# Side-chain substitutions in a helical minibinder against a bacterial LptE family protein

Target, an LptE family protein: MASRIYQRRTWGRGRGPGARARARLGVALVLIVSFSGCGYTVRNSLPSHLKTLAIPVFANNTVEFGLSDDVTRALVDAFLNNRQLKIVQERDANAVLRGAVVAYKNQVFGYTSQERATQYEIVLTVQATFRDMVKNRDLWREDALTVRTTYNVVSVAGQPAQTELDGRKDVIQKLADQIVSRTVQGW

Starting binder, 68 residues: QSAEEFFLTLMYMFYKNAKENGGMGEEDEEEMMKLLAYYYYQAQKEQKKQKKLQAAAAAAHHHHHHHQ

Computed backbone of the complex, before any changes:
Amino acid sequence: MASRIYQRRTWGRGRGPGARARARLGVALVLIVSFSGCGYTVRNSLPSHLKTLAIPVFANNTVEFGLSDDVTRALVDAFLNNRQLKIVQERDANAVLRGAVVAYKNQVFGYTSQERATQYEIVLTVQATFRDMVKNRDLWREDALTVRTTYNVVSVAGQPAQTELDGRKDVIQKLADQIVSRTVQGW
Amino acid sequence: QSAEEFFLTLMYMFYKNAKENGGMGEEDEEEMMKLLAYYYYQAQKEQKKQKKLQAAAAAAHHHHHHHQ
């Protein structure tokens, strides 16, 4: 459109016969809906040549045993549930999601007035790269993608007290969801 | 926490996904088993690295504690 915008005549837009005024309301509504739908579809689609994805096991650069296995499993599950990409081995993949877990911290977040811990916060940081193997370029890269969650070690509102394992599961799920969203919606 | 647990969880996830997508042919099952084997070996490799890292950290801690 840029170079050949249509040397268009601007007629029709500058004139408004009565019949065009009524058709204008109907056409304007259709155009608004069409424009919104068209823009939405384009922004939420992966490139059409990306059909397969490899997710190699993430490296674990922390002392937390099994953390990268948990992250990798959550990513595989999230992409399977998203259904836009088929999970395959790296040699068969149009795209590769590669990464490493680089930090994990579990820290007190909330106290009672007697300085007894009631909440903890988990901070999880990963390095991740989503690479287009057909065009040999990174579609996105995050050197320090950080997600956080809190969990209560005391009962609240009829919910039982939680443990660090509950918080770890939750923060890993948040990470996986964010990576899927970044991959299929926000690039 | 083991490579076996990781493998079984992935097998369940792939099987569930295939069932939801109308089942699995013989070629699809072979592809899945190759992918699961790939993940199993990758998980074992990473777990061996992790155990070495933890052992080195423990040895360093024991050295400092012993010399106090």

The site on the target comprised a helical face (including Asp69, Thr72, Arg73, Val76 and Leu80) and loop segments running from Ile55 to Phe65 and from Arg83 to Gln89. The binder's first helix lay mainly along the helical face, and its second followed the loops. All structures and outcomes described here came from computational prediction, and real binding may differ.

Each trial altered the binder and was compared with the parent sequence, meaning the best design up to that point.

## Contacts near target Leu80 and Gln89

Trial 1 introduced Asn17His + Leu53Ile. Asn17, in the first helix, had rested against target Leu80, while Leu53, in the second, only grazed target Thr62. The variant behaved as an improved binder in the prediction and became the parent sequence. His17 hydrogen-bonded to the target's Leu80 backbone and lay against both Leu80 and Arg83, whereas Ile53 made no consistent contact. An imidazole ring offers a flat surface as well as polar atoms, making His17 the more plausible contributor, although neither substitution was tested alone.

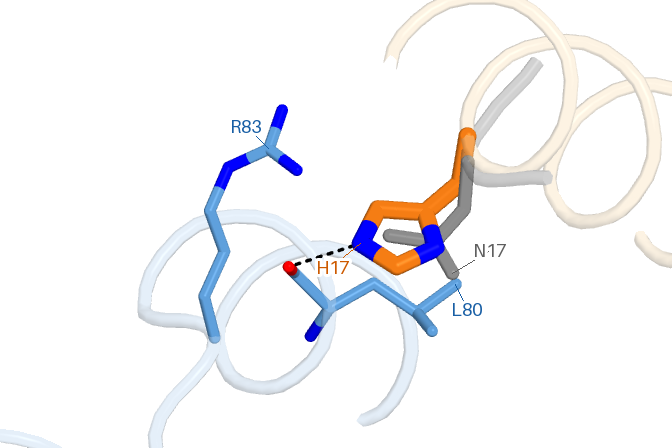
Asn17His beside target Leu80 and Arg83, with the old side chain in gray, the new one in orange and target residues in blue. Dashes in these pictures mark polar contacts in a single prediction; some don't hold up in repeat predictions, and the text doesn't count them.

Trial 2 made Lys34Glu in the second helix, where the lysine had hardly reached target Gln89. Carrying this substitution, the modelled complex appeared about as stable as that of the parent sequence, which was retained. Glu34 formed a salt bridge with target Arg91, but binder His17 lost its backbone hydrogen bond to Leu80. The two changes may have cancelled, and salt bridges exposed to water often add little.

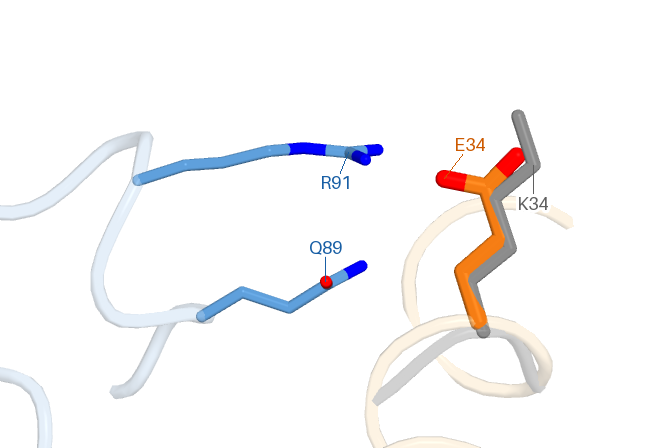
Lys34Glu with target Gln89 and Arg91.

## The target loop from Ala59 to Phe65

Trial 3 tested Lys49Arg, at a second-helix position that had made only glancing contact with target Ala59. With arginine installed, the target was predicted to find the binder a tighter partner, and the substitution was carried forward. Arg49 hydrogen-bonded to target Asn61, while binder Glu46 ceased to pack against Asn60. The guanidinium group keeps lysine's charge but reaches farther and has more hydrogen-bond donors, which probably suited this polar loop.

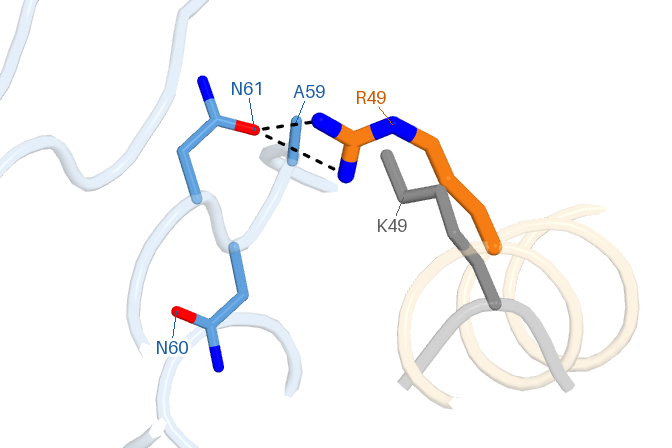
Lys49Arg with target Ala59, Asn60 and Asn61.

Trial 4 changed the next residue, with Gln50His. The glutamine had lain against target Asn60 and hydrogen-bonded to both that residue and the Thr62 backbone. The predicted effect was to strengthen binding, and His50 joined the parent sequence. Histidine made the same contacts, so these did not explain the gain. Its more rigid side chain may have formed them with less loss of freedom.

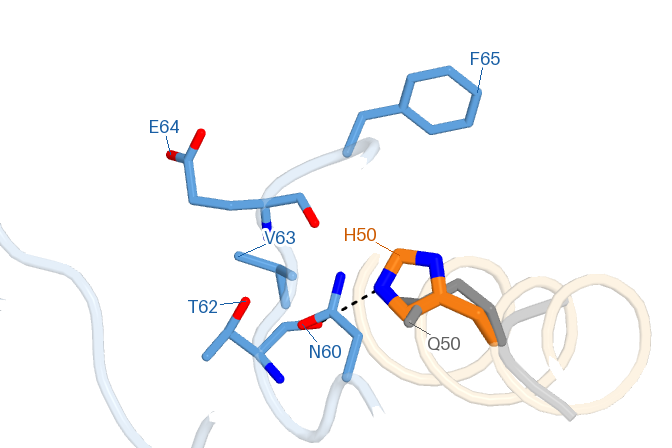
Gln50His with target Asn60 and Thr62 through Phe65.

Trial 5 placed Gln54Val one helical turn farther along, where glutamine had leaned on target Phe65. The substitution was judged likely to be neutral for binding and was not kept. Val54 touched target Val63 as well as Phe65. Although valine matched these nonpolar neighbors, a contact at the rim of the site may have buried too little surface to matter.

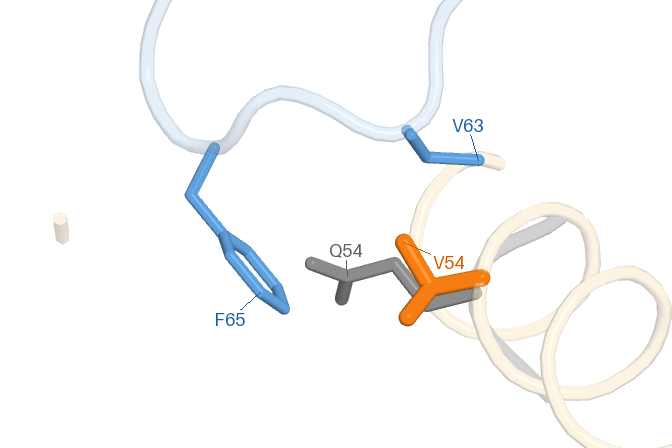
Gln54Val with target Val63 and Phe65.

## The middle of the binder's second helix

Trial 6 combined Leu35Thr + Tyr39Phe. Leu35 had sat against target Ile87, Val88 and Gln89, and Tyr39 against target Ile55 and Val57, with a hydrogen bond to the Ile55 backbone. In the model, the variant behaved as a binder equivalent to the parent sequence, which stayed in place. Thr35 kept Ile87 and Val88, while Phe39, lacking the hydroxyl, instead met target Thr72, Val76 and Ile87. Binder Tyr38 gained contact with target Pro56 and Glu90, including a hydrogen bond to the latter, and binder Met13 lost target Leu80. The interface seemed to have exchanged one set of contacts for another of similar value.

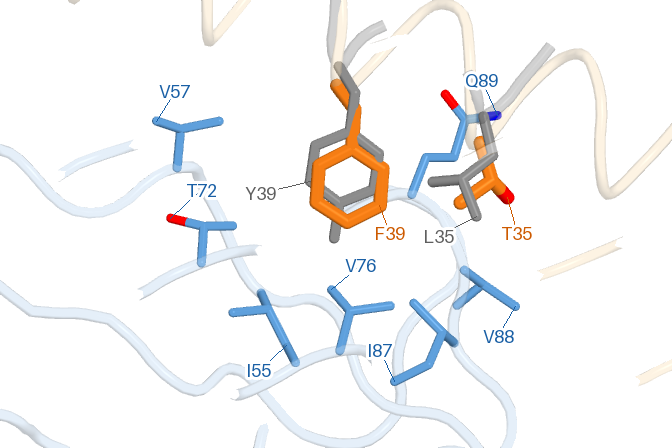
Leu35Thr + Tyr39Phe with target Ile55, Val57, Thr72, Val76 and Ile87 through Gln89.

Trial 7 examined Glu46Gln. The glutamate had contacted target Val57 and Ala59 and hydrogen-bonded to the Asn60 backbone. With glutamine, the predicted complex appeared less stable, and the substitution was rejected. Gln46 kept the packing but not the hydrogen bond, and binder Arg49 also lost a hydrogen bond to the Asn60 backbone. A carboxylate is a stronger acceptor than an amide, and its charge may also have helped position Arg49.

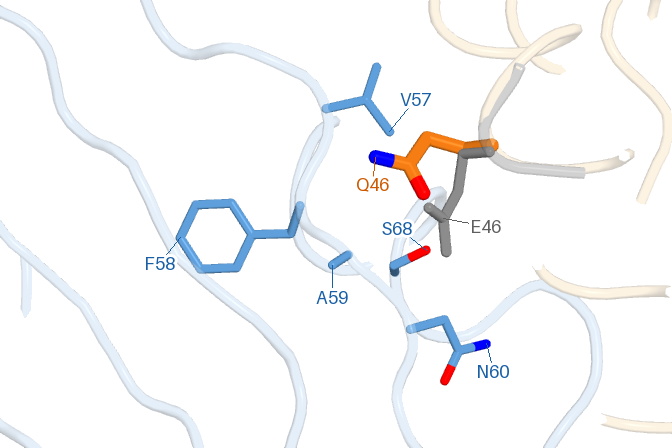
Glu46Gln with target Val57 through Asn60 and Ser68.

## The binder's N-terminal end

Trial 8 paired Gln1Phe + Phe6Glu. The terminal Gln1 had just brushed target Phe65 and Asp69, whereas Phe6, in the first helix, had covered target Val57, Asp69, Thr72 and Arg73. The target was expected to find this variant a looser partner, so neither change was kept. Phe1 settled against Phe65. Glu6 formed a salt bridge with Arg73, but gave up Val57 and Thr72 and brought its negative charge close to Asp69. Elsewhere, binder Gln47 gained a hydrogen bond to Asp69 and binder Leu10 lost target Val76. Repulsion and reduced packing at position 6 were plausible causes, though the pair did not isolate them.

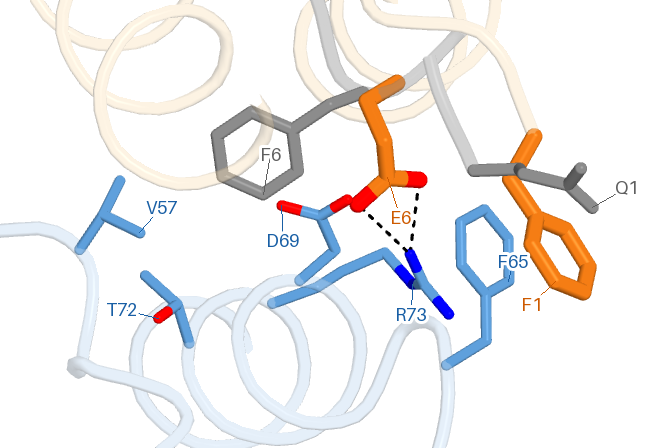
Gln1Phe + Phe6Glu with target Val57, Phe65, Asp69, Thr72 and Arg73.

## The target segment from Ile87 to Gln89

Trial 9 made Leu35Trp, replacing the leucine that lay along target Ile87, Val88 and Gln89. Its computed effect was to weaken binding greatly, and it was discarded. Trp35 touched the same residues, and binder Tyr38 gained a hydrogen bond to target Glu90, so the contacts alone did not account for the loss. The bulky indole may have fitted poorly in a space that accommodated leucine or, alongside Phe39, threonine.

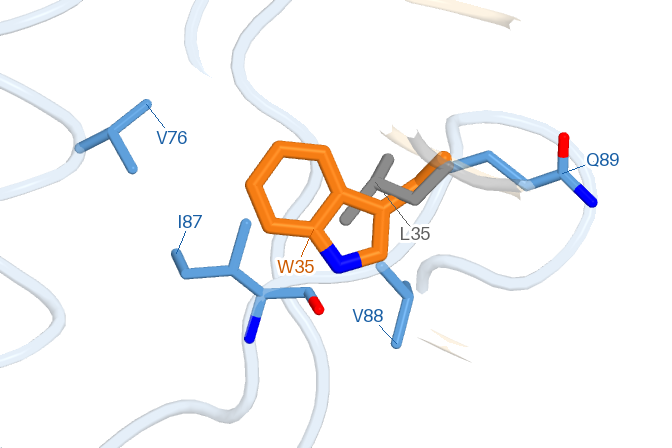
Leu35Trp with target Val76, Ile87, Val88 and Gln89.

Trial 10 altered the same leucine with Leu35Arg + Gln42Leu. Gln42 had rested on target Pro56 and Val57 and hydrogen-bonded to the Val57 backbone. The pair was predicted to be strongly detrimental to binding and was dropped. Arg35 touched Ile87 and Val88 and hydrogen-bonded to the Ile87 backbone, while Leu42 preserved the packing without the hydrogen bond. Binder Lys34 and Gln47 gained hydrogen bonds with target Gln89 and Asp69, respectively, and binder Met13 lost target Leu80. Either a long, charged side chain on a largely nonpolar patch or the missing bond at position 42 could have been responsible.

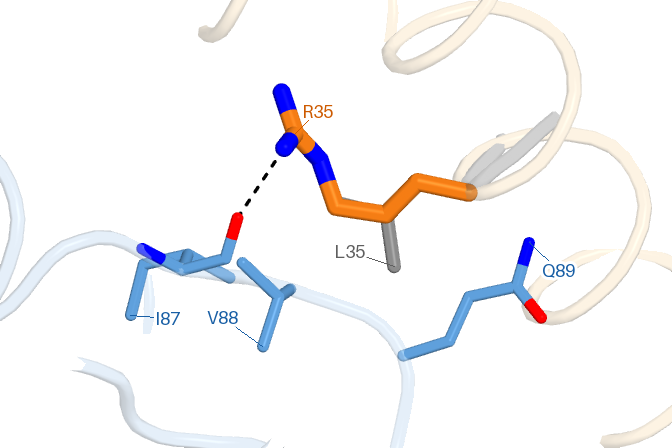
Leu35Arg with target Ile87, Val88 and Gln89.

## The target's helical face and its flanks

Trial 11 introduced Leu10Met in the first helix, where leucine had contacted target Arg73 and Val76. The variant was predicted to bind much like the parent sequence and was not adopted. Met10 kept both contacts, and binder Thr9 and Gln47 gained hydrogen bonds to target Arg73 and Asp69, respectively. However, binder Met13 lost target Arg73 and Leu80, and binder Phe14 lost target Ile87. A flexible nonpolar side chain of similar size apparently served equally well.

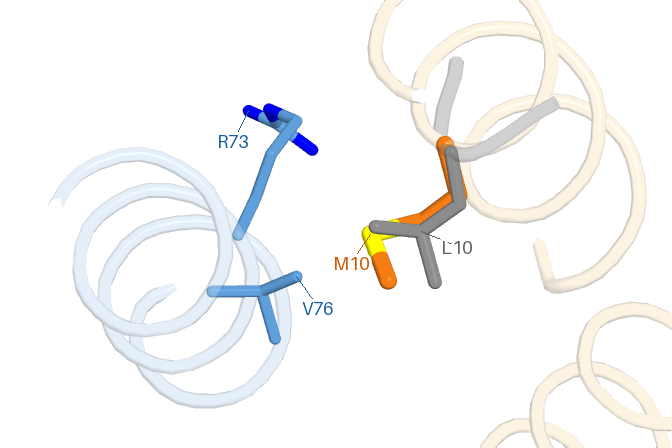
Leu10Met with target Arg73 and Val76.

Trial 12 combined Phe6Leu + Gln54Val, replacing the ring that spanned target Val57, Asp69, Thr72 and Arg73 and the glutamine beside target Phe65. The computed complex appeared about as stable as before, and the parent sequence was kept. Leu6 reached only Asp69 and Arg73, and Val54 touched Phe65. Because Gln54Val alone had been neutral, position 6 seemed to tolerate a smaller nonpolar side chain.

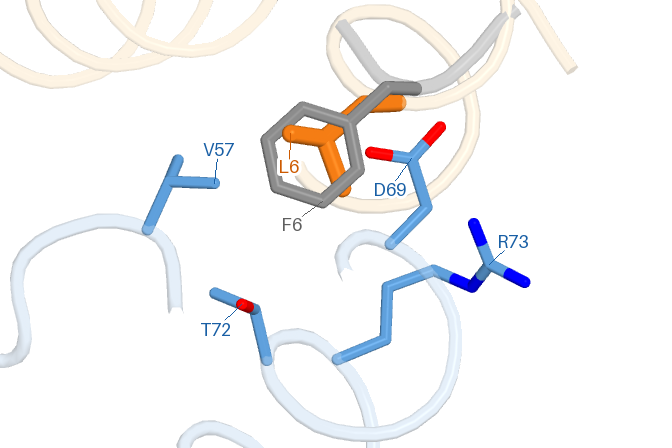
Phe6Leu with target Val57, Asp69, Thr72 and Arg73.

Trial 13 made Ser2Thr in the binder's N-terminal loop, which at this position scarcely met target Asp69. The target was predicted to find the variant an essentially unchanged partner, and it was not carried forward. Thr2 remained just as marginal, so its extra methyl group probably had little to engage.

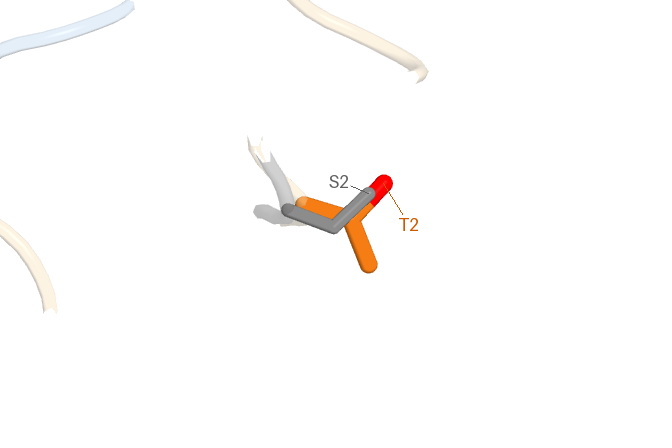
Ser2Thr, with no target residue near enough to be drawn.

Trial 14 restored the original lysine with Arg49Lys. In the parent sequence, the arginine hydrogen-bonded to target Asn61 and the Asn60 backbone. The reversion weakened predicted binding, so arginine stayed. Lys49 held no lasting contact with the target. Together with trial 3, this suggested that the guanidinium's hydrogen bonds mattered more than positive charge alone.

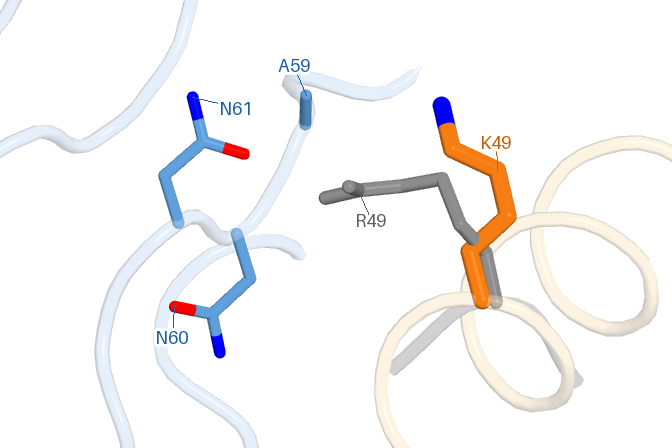
Arg49Lys with target Ala59, Asn60 and Asn61.

Trial 15 tested Phe6Asp, again removing the ring from target Val57, Asp69, Thr72 and Arg73. The substitution was predicted to be severely detrimental to binding and was rejected. The variant could not be placed reliably on the target, so no new contacts could be assigned. Aspartate presumably sacrificed nonpolar packing while putting a like charge near Asp69, an interpretation consistent with the glutamate and leucine variants.

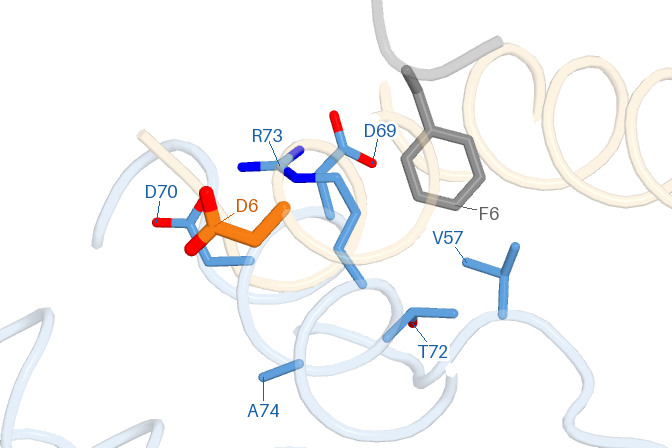
Phe6Asp laid onto the parent sequence's pose, with target Val57, Asp69, Asp70, Thr72, Arg73 and Ala74.

Trial 16 introduced Phe14Tyr + His17Leu in the first helix. Phe14 had nestled against target Val76, Leu80 and Ile87, and His17 against Leu80. The variant behaved as a badly compromised binder in the prediction and was set aside. Tyr14 kept Val76 and Leu80 but lost Ile87, while Leu17 still touched Leu80. Binder Met13 lost Leu80, and binder Glu20 gained a salt bridge with target Arg83. A hydroxyl may have been costly in this hydrophobic cluster, but its effect could not be separated from removal of the histidine.

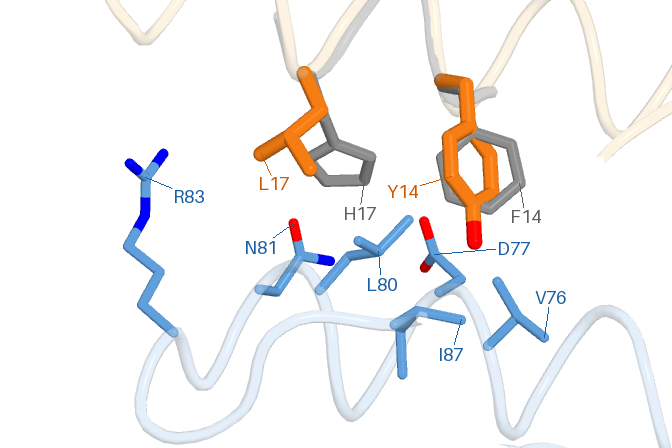
Phe14Tyr + His17Leu with target Val76, Asp77, Leu80, Asn81, Arg83 and Ile87.

## The complete interface

The best design overall emerged from trial 4 and carried Asn17His + Lys49Arg + Gln50His + Leu53Ile. It was predicted to bind far better than the starting binder, with a confidently modelled interface.

Final binder: QSAEEFFLTLMYMFYKHAKENGGMGEEDEEEMMKLLAYYYYQAQKEQKRHKKIQAAAAAAHHHHHHHQ

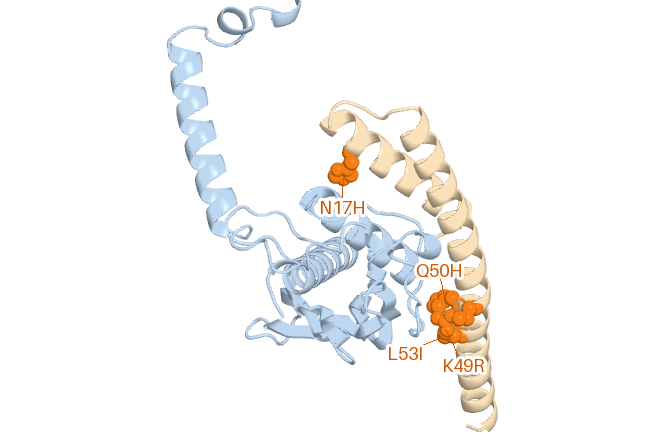
The whole final complex, with the target in pale blue, the binder in pale orange and side chains differing from the start as orange spheres.

Against the target's helical face, the predictions favored a nonpolar surface built from binder Phe6, Leu10, Met13 and Phe14, with His17 beside target Leu80. Leucine at position 6 and methionine at position 10 were tolerated. Along target Ile87 to Gln89, they favored a modestly sized, uncharged side chain such as leucine at binder position 35.

At the target loop from Asn60 to Thr62, the predictions favored specific hydrogen-bonding groups on the binder: glutamate over glutamine at 46, arginine over lysine at 49 and histidine over glutamine at 50. Binder Tyr39 and Gln42 added hydrogen bonds to the target backbone, though neither was tested alone, and the changes tried at positions 2, 34 and 54 made little difference.

The predictions argued against acidic residues at binder position 6, next to target Asp69, and against tryptophan at position 35. They also disfavored Leu35Arg + Gln42Leu and Phe14Tyr + His17Leu as pairs. Added salt bridges did not by themselves signal better predicted binding, so the safer course was to preserve the nonpolar packing and match the polar loop with well-placed donors and acceptors.